A carboxylate is costly to pull out of water unless it finds a partner, whereas a greasy side chain gains from being covered. This site on a DUF1488 family protein from Burkholderiales presents an antibody with both: glutamates and aspartates lie close to a patch of leucine and methionine. All structures and binding effects described here come from computation, and none has been measured.

The target: MKIEFIGPAQKAEDEGILYLAHVDGKEVMCHFTYEAIEDIEEDSLQDDPMAQFEAHKFKLLSIAERKLLKGLGASGLVSIYTSDIHI

The starting antibody variable domains: VH: DVQLQESGPSLVKPSQTLSLTCSVTGDSITREPWSWIRKFPGNRLEYMGFVSRSGSADYNPSLKSRISITRDTSKNQYYLDLNSVTTEDTATYYCANRAPDYWGQGTLVTVSA VL: DIVLTQSPATLSVTPGNSVSLSCRASQSIILILHWYQQKSHESPRLLIKYARVLNSGIPSRFSGSGSGTDFTLSINSVETEDFGMYFCQQFFNNSRTFGGGTKLEIK

Modelled complex:
Amino acid sequence: MKIEFIGPAQKAEDEGILYLAHVDGKEVMCHFTYEAIEDIEEDSLQDDPMAQFEAHKFKLLSIAERKLLKGLGASGLVSIYTSDIHI
Amino acid sequence: DVQLQESGPSLVKPSQTLSLTCSVTGDSITREPWSWIRKFPGNRLEYMGFVSRSGSADYNPSLKSRISITRDTSKNQYYLDLNSVTTEDTATYYCANRAPDYWGQGTLVTVSA
Amino acid sequence: DIVLTQSPATLSVTPGNSVSLSCRASQSIILILHWYQQKSHESPRLLIKYARVLNSGIPSRFSGSGSGTDFTLSINSVETEDFGMYFCQQFFNNSRTFGGGTKLEIK
Repeated sequence: MKIEFIGPAQKAEDEGILYLAHVDGKEVMCHFTYEAIEDIEEDSLQDDPMAQFEAHKFKLLSIAERKLLKGLGASGLVSIYTSDIHI
Repeated sequence: DVQLQESGPSLVKPSQTLSLTCSVTGDSITREPWSWIRKFPGNRLEYMGFVSRSGSADYNPSLKSRISITRDTSKNQYYLDLNSVTTEDTATYYCANRAPDYWGQGTLVTVSA
Repeated sequence: DIVLTQSPATLSVTPGNSVSLSCRASQSIILILHWYQQKSHESPRLLIKYARVLNSGIPSRFSGSGSGTDFTLSINSVETEDFGMYFCQQFFNNSRTFGGGTKLEIK
């Protein structure tokens, strides 16, 4: 399975972050919920979810990659929730 | 379950301000952004704007000189004010979440002299 | 601003037949497009998220495809409950617009 993170980051409808990926050449949208971005760091400054995403991008994309490797993006969307942050 | 209900006048005179209330039940309005959307005669939909989680608003540029979207978290309500209306503002007005995947029933507002 | 052009404006179909509805964007919106249904006297209902993802509770006869500028909503074996208006909506890069809609009606 070949996973490529394309981006760029865009603000989602819930004020979380959308990030485009390709999985075996097919487009998959990664959606990081507002709450997941808030919980990535103990002293979160959620006033700017985009800045928070960029500051923790490697960790957040690694979490998304783990879910994509499990096939959880097969529908064309993989969502990263608060429950995914602390695993 | 989340429920949304629009309320306000069904008739407004030209040049007046159209004011609507959306009452939200089943969740706090601070947990996500909330939108106003309208449907004109002839079935055209227009996204009007939303109020964010922080309480700030974002507006359709075509409306930004006349629109205000605000909220009252203690009442779990958010509001639309549309100034200087004309007959072209006659539409069914919907409140909805930002997605949107929860919609109110809609309220018809007619602008007529 | 990003214009969504839906075609045809009206589509007449006999129940049991399959149809496809088109939405074309004036620039690439990647996958950032939703499809809605609005039946007579009802509020709009979200059918498809991000061009391809069936929303919870939506029958599997609905499907979405496309990316970039050309998008399709397909209904396999149309049922009488499916008649009404269909809208695409995009929210790419803080832009938010609806298509002009397609009316699906009984032939």

Residues are numbered sequentially along each chain. Each mutant is built on and compared with the reference, the best design up to that point.

What does heavy-chain R98L + light-chain F91S do, when both original side chains rest against target E13? The pair is predicted to strengthen binding and becomes the reference. L98 still touches E13, S91 has no steady contact, and heavy-chain A99 now meets the glutamate, although heavy-chain R53 loses its salt bridge to target E15. Smaller side chains may let the loops settle differently, but neither change can be credited alone.

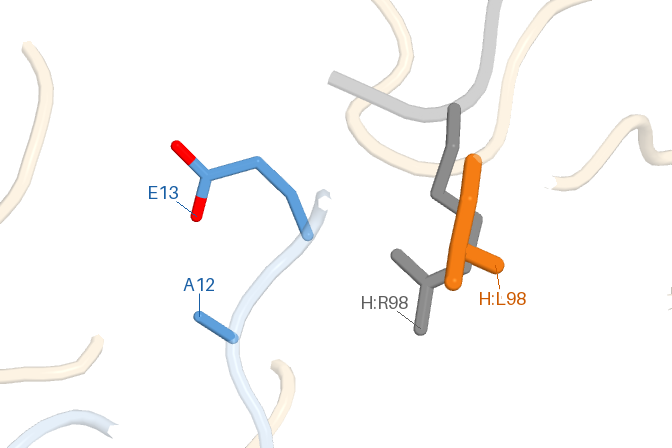
Heavy-chain R98L beside target A12 and E13, with the old side chain in gray, the new one in orange and target residues in blue. Dashes in these pictures mark polar contacts in a single prediction; only those that persist from model to model count as bonds in the text.

How does heavy-chain L98T + light-chain Y50F fare? L98 touches target E13, while Y50 hydrogen-bonds to it and covers target L18 and L77. Predicted binding stays about the same, and so does the reference. T98 bonds to the E13 backbone, and F50, lacking the hydroxyl, covers L18, M29 and L77. One polar contact may simply be replacing another.

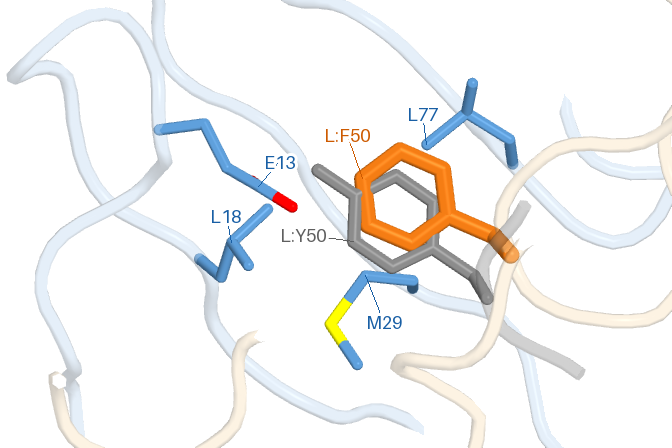
Light-chain Y50F with target E13, L18, M29 and L77.

Heavy-chain R53 bonds to the backbone of target D14 and to the E15 side chain, leans on Y34 and forms a salt bridge with E35; light-chain N94 only grazes target K11. What follows from heavy-chain R53Q + light-chain N94R? This mutant is predicted to weaken binding greatly and is dropped. It cannot be placed reliably on the target, so its contacts are unknown. Removing a positive charge from an acidic cluster is a plausible cause, as is adding one near a lysine.

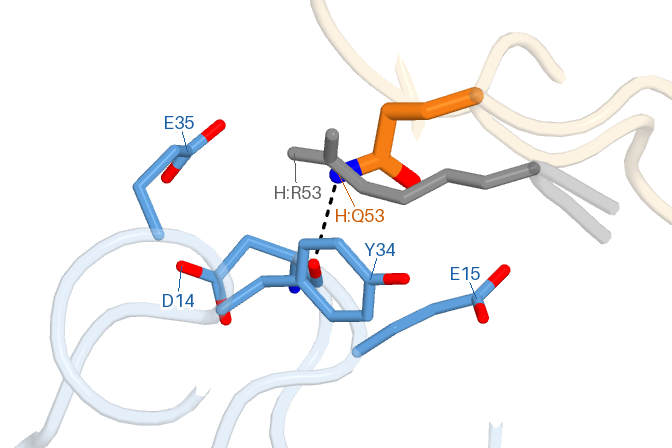
Heavy-chain R53Q with target D14, E15, Y34 and E35.

What about heavy-chain R53V + L98I, which replaces that same arginine and the leucine against target E13? Again the prediction is for much weaker binding, and the reference stands. V53 keeps only the contact with target Y34, while I98 still touches E13. New hydrogen bonds to E13 from light-chain H34 and S91 do not rescue the mutant. The likely cost is that short, nonpolar valine offers nothing to the acidic cluster.

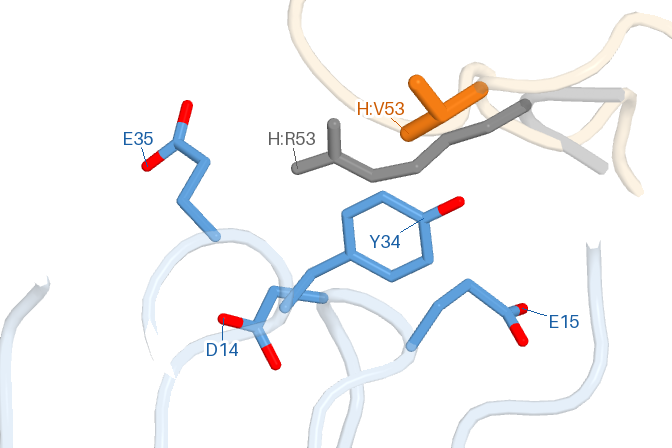
Heavy-chain R53V with target D14, E15, Y34 and E35.

Heavy-chain E32 has no steady contact, and light-chain R52 forms a salt bridge with target E27. Where does heavy-chain E32G + light-chain R52K lead? It is predicted to strengthen binding, so both changes enter the reference. G32 makes no steady contact either, and K52 bonds to the E27 backbone in place of the salt bridge. The contacts do not explain the gain, though removing a negative charge near an acidic target could help at a distance.

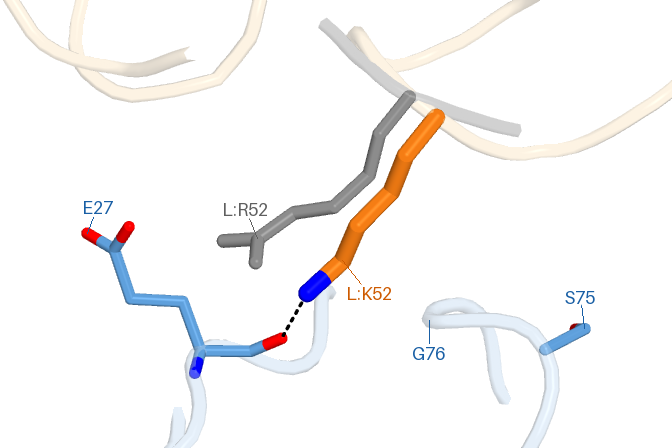
Light-chain R52K with target E27, S75 and G76.

What is the effect of light-chain K49A + K52Y, given that K49 brushes target L77 and K52 bonds to the backbone of target E27? The pair is predicted to weaken binding and is set aside. A49 has no steady contact, but Y52 keeps the backbone bond and adds contact with target G76. Since so little contact is lost, the loss of positive charge is a reasonable suspect.

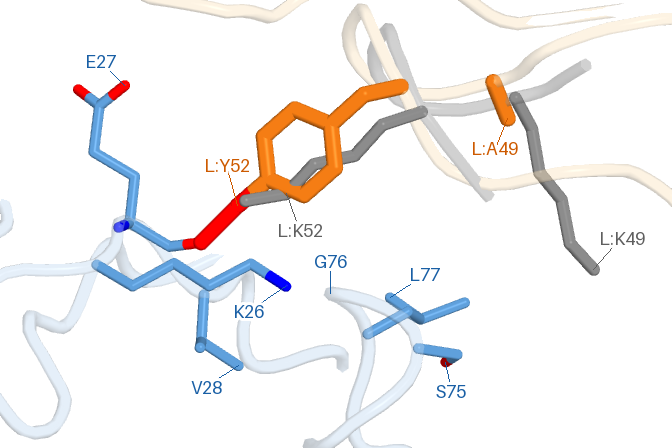
Light-chain K49A + K52Y with target K26, E27, V28, S75, G76 and L77.

How does the interface respond to heavy-chain R53Y + light-chain Y50I? R53 engages target D14, E15, Y34 and E35, and Y50 covers target L18, M29 and L77. Binding is predicted to weaken sharply, and the mutant is discarded. No dependable bound arrangement emerges. Tyrosine, like glutamine and valine, cannot supply the arginine's charge, and isoleucine may cover the greasy patch less well than a ring.

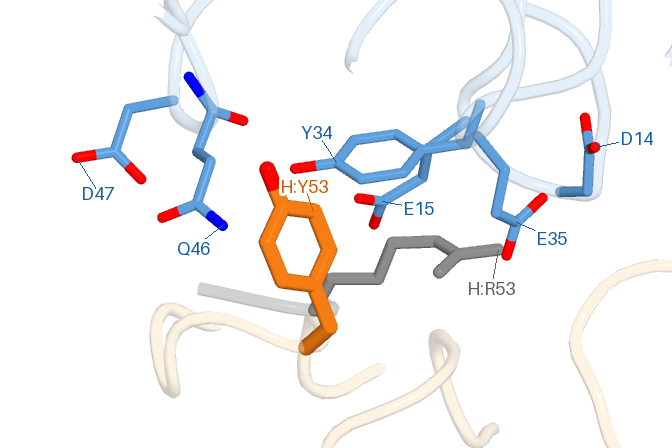
Heavy-chain R53Y, laid onto the reference's pose, with target D14, E15, Y34, E35, Q46 and D47.

Light-chain H34 just reaches target E13, and light-chain F92 lies against target Q10. What comes of H34R + F92H? Predicted binding hardly moves, and the reference is kept. R34 forms a salt bridge with E13, and H92 hydrogen-bonds to Q10. These bonds may only repay the cost of taking polar groups out of water.

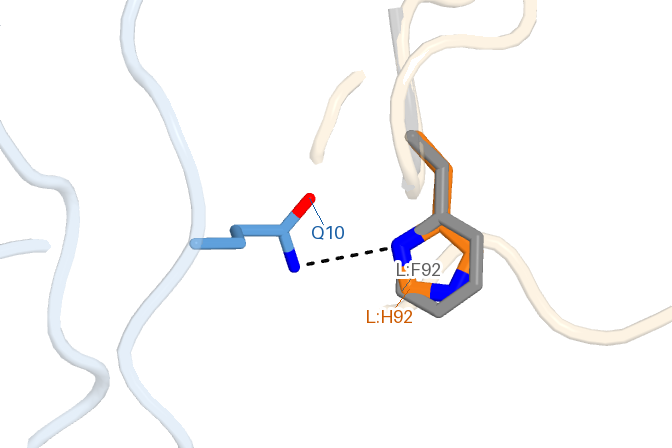
Light-chain F92H with target Q10.

And light-chain S91R + F92Q, where the serine has no steady contact and the phenylalanine touches target Q10? This combination is predicted to weaken binding and is not kept. R91 bonds to the backbone of target K11, Q92 to Q10, and light-chain H34 to E13. However, light-chain N93 loses its bond to Q10, S67 its bond to E27, and Y50 its contact with M29. Such scattered losses suggest that fitting in the arginine shifts the light chain.

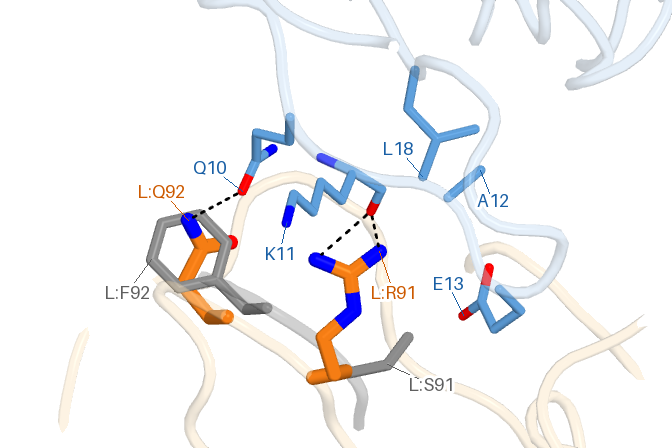
Light-chain S91R + F92Q with target Q10, K11, A12, E13 and L18.

What happens with heavy-chain P100K + light-chain S91F, when neither old residue touches the target steadily? The mutant is predicted to strengthen binding and takes over as the reference. The restored F91 lies against target E13 and L18, light-chain H34 bonds to E13, and heavy-chain R53 regains its salt bridge to E15. K100 has no steady contact. The ring may fill a gap and the lysine may add distant attraction, but their shares cannot be separated.

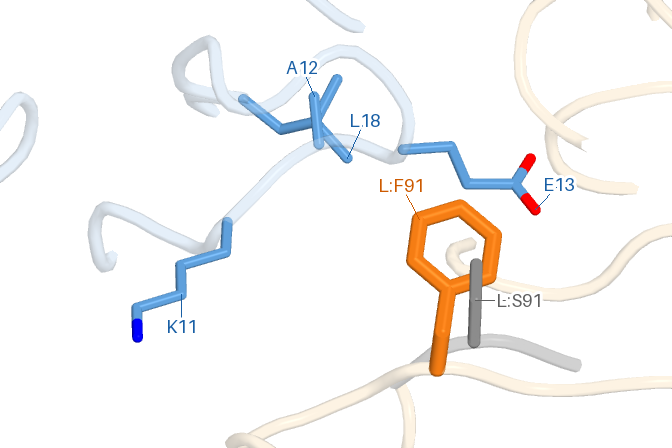
Light-chain S91F with target K11, A12, E13 and L18.

Heavy-chain P33 sits against target D14 and E15, and light-chain H34 now bonds to target E13. What should we expect of heavy-chain P33S + light-chain H34W? Weaker binding is predicted, so the reference remains. S33 bonds to E15 but leaves D14, and W34 touches E13 without a hydrogen bond. Losing proline's rigidity or depriving the glutamate of a partner could each account for this.

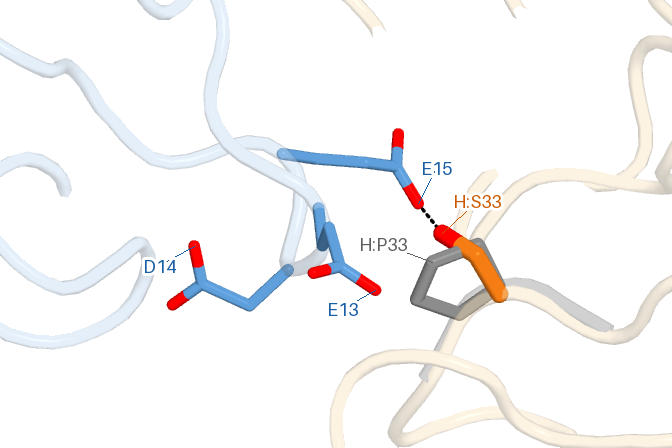
Heavy-chain P33S with target E13, D14 and E15.

What does heavy-chain T30A + light-chain K52R bring? T30 has no steady contact, and K52 bonds to the backbone of target E27. The predicted effect is negligible, and neither change is adopted. A30 stays clear of the target, while R52 recovers the salt bridge with E27. Either basic residue seems to serve here, which hints that heavy-chain E32G mattered more in the earlier gain.

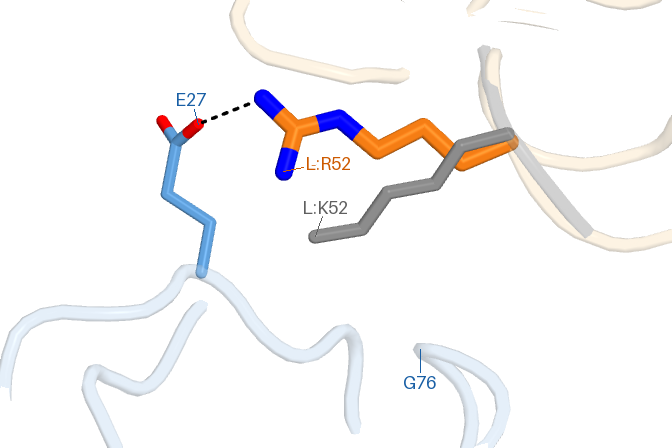
Light-chain K52R with target E27 and G76.

Heavy-chain L98 now only skims target E13, as light-chain N94 does target K11. How does heavy-chain L98T + light-chain N94D compare? It is level with the reference in predicted binding and does not replace it. T98 bonds to E13 and D94 forms a salt bridge with K11, but light-chain R96 loses its own salt bridge to E13. The gains and the loss may cancel.

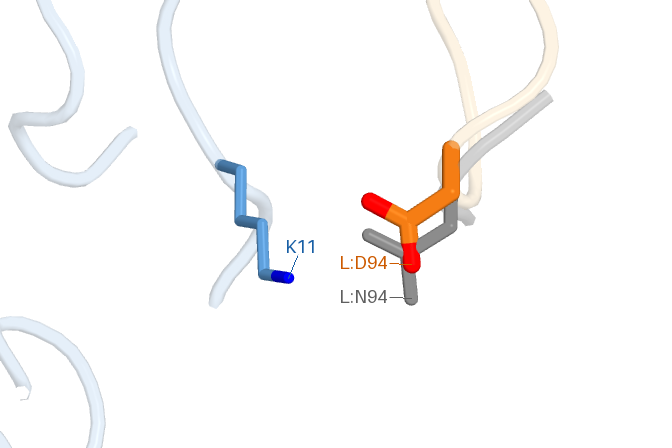
Light-chain N94D with target K11.

What results from heavy-chain F50G + light-chain L31Y, where F50 lightly contacts target E15 and L31 rests on target E27? The changes are predicted to weaken binding and are left behind. Y31 bonds to E27 and reaches target L20, but G50 has no steady contact. Heavy-chain R53 loses its E15 salt bridge, light-chain S67 its E27 bond, and light-chain I32 its contact with L18. Glycine may remove support for the neighbouring loop, or the larger tyrosine may displace its neighbours.

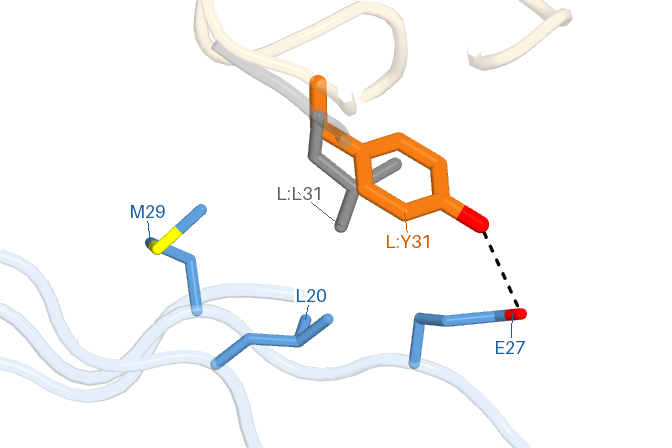
Light-chain L31Y with target L20, E27 and M29.

Light-chain N94 grazes target K11, and light-chain R96 forms a salt bridge with target E13. Does N94S + R96K make a difference? Binding is predicted to be essentially unchanged, and the reference holds. S94 still grazes K11, while K96 has no steady contact. The salt bridge appears dispensable, perhaps because the charge remains and E13 has other partners.

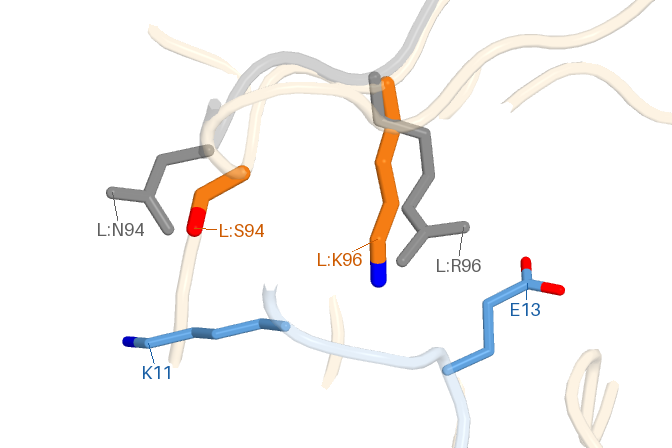
Light-chain N94S + R96K with target K11 and E13.

How does heavy-chain S54A + L98V turn out, when the old residues make only glancing contact with target D47 and E13, respectively? Predicted binding is much as before, so the mutant is passed over. A54 still skims D47 and V98 sits against E13; light-chain L31 gains target M29, while light-chain R96 loses its salt bridge. These modest substitutions seem only to shuffle minor contacts.

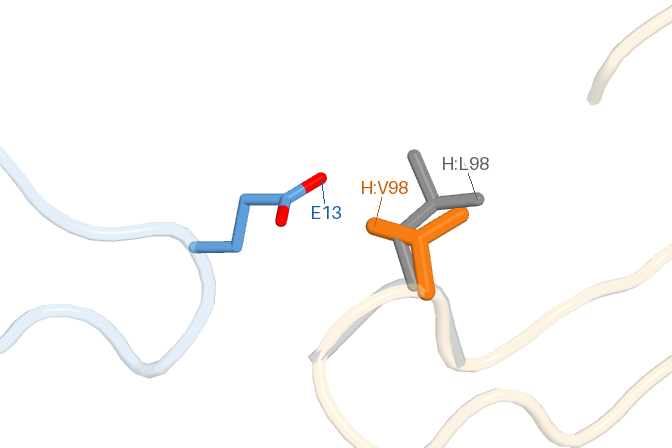
Heavy-chain L98V with target E13.

Heavy-chain L98 brushes target E13, and light-chain I30 brushes target L20 and M29. What is the result of heavy-chain L98R + light-chain I30M? It is predicted neither to strengthen nor to weaken binding appreciably, and the reference stays. R98 forms a salt bridge with E13 as light-chain H34 loses its bond there, and M30 settles against L20. E13 seems to exchange partners without profit, and leucine shows no clear advantage over the original arginine in this setting.

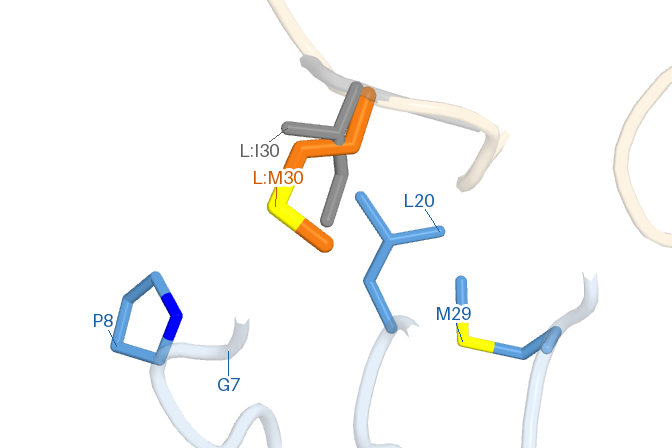
Light-chain I30M with target G7, P8, L20 and M29.

What of light-chain Y50F + F92W, with Y50 covering target L18, M29 and L77 and F92 against target Q10? Predicted binding is about equal, leaving the reference in place. F50 covers the same patch, and W92 extends to target P8 while keeping Q10. The hydroxyl at position 50 appears optional, and the larger ring at 92 brings no evident return.

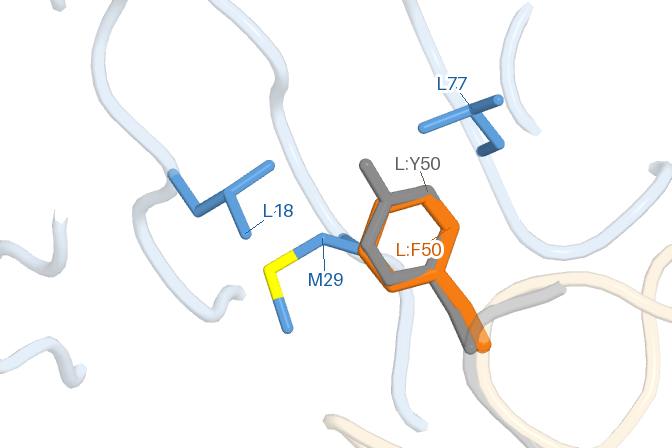
Light-chain Y50F with target L18, M29 and L77.

The best design overall is therefore the reference established by heavy-chain P100K + light-chain S91F. It differs from the start by heavy-chain E32G + R98L + P100K and light-chain R52K, with light-chain F91 back in its original place. Its interface is modelled with confidence, and it is predicted to bind much more strongly than the starting antibody.

Its sequences: VH: DVQLQESGPSLVKPSQTLSLTCSVTGDSITRGPWSWIRKFPGNRLEYMGFVSRSGSADYNPSLKSRISITRDTSKNQYYLDLNSVTTEDTATYYCANLAKDYWGQGTLVTVSA VL: DIVLTQSPATLSVTPGNSVSLSCRASQSIILILHWYQQKSHESPRLLIKYAKVLNSGIPSRFSGSGSGTDFTLSINSVETEDFGMYFCQQFFNNSRTFGGGTKLEIK

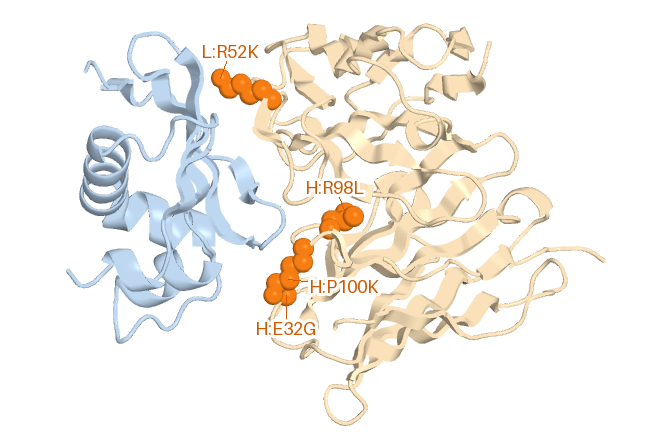
The whole final complex, with the target in pale blue, the antibody in pale orange and side chains that differ from the start as orange spheres.

What, then, does this target want? The predictions most clearly favor arginine at heavy-chain 53, reaching target D14, E15, Y34 and E35. Every mutant replacing it fares far worse, although each also carries another change. They favor an aromatic ring at light-chain 50 over target L18, M29 and L77, phenylalanine at light-chain 91 against E13 and L18, and lysine or arginine at light-chain 52 near E27. Proline at heavy-chain 33 and a polar partner for E13 at light-chain 34 also look worth keeping. Heavy-chain 98 accepts varied side chains, and light-chain 92 accepts different rings against Q10.

More tentatively, the predictions favor less negative and more positive charge just outside the contact surface, as at heavy-chain 32 and 100. They argue against the mutants that strip the lysines from light-chain 49 and 52, put arginine at light-chain 91, or pair glycine at heavy-chain 50 with tyrosine at light-chain 31. They also give little reason to chase extra hydrogen bonds or salt bridges for their own sake, since here these often displace an existing contact and leave predicted binding no stronger.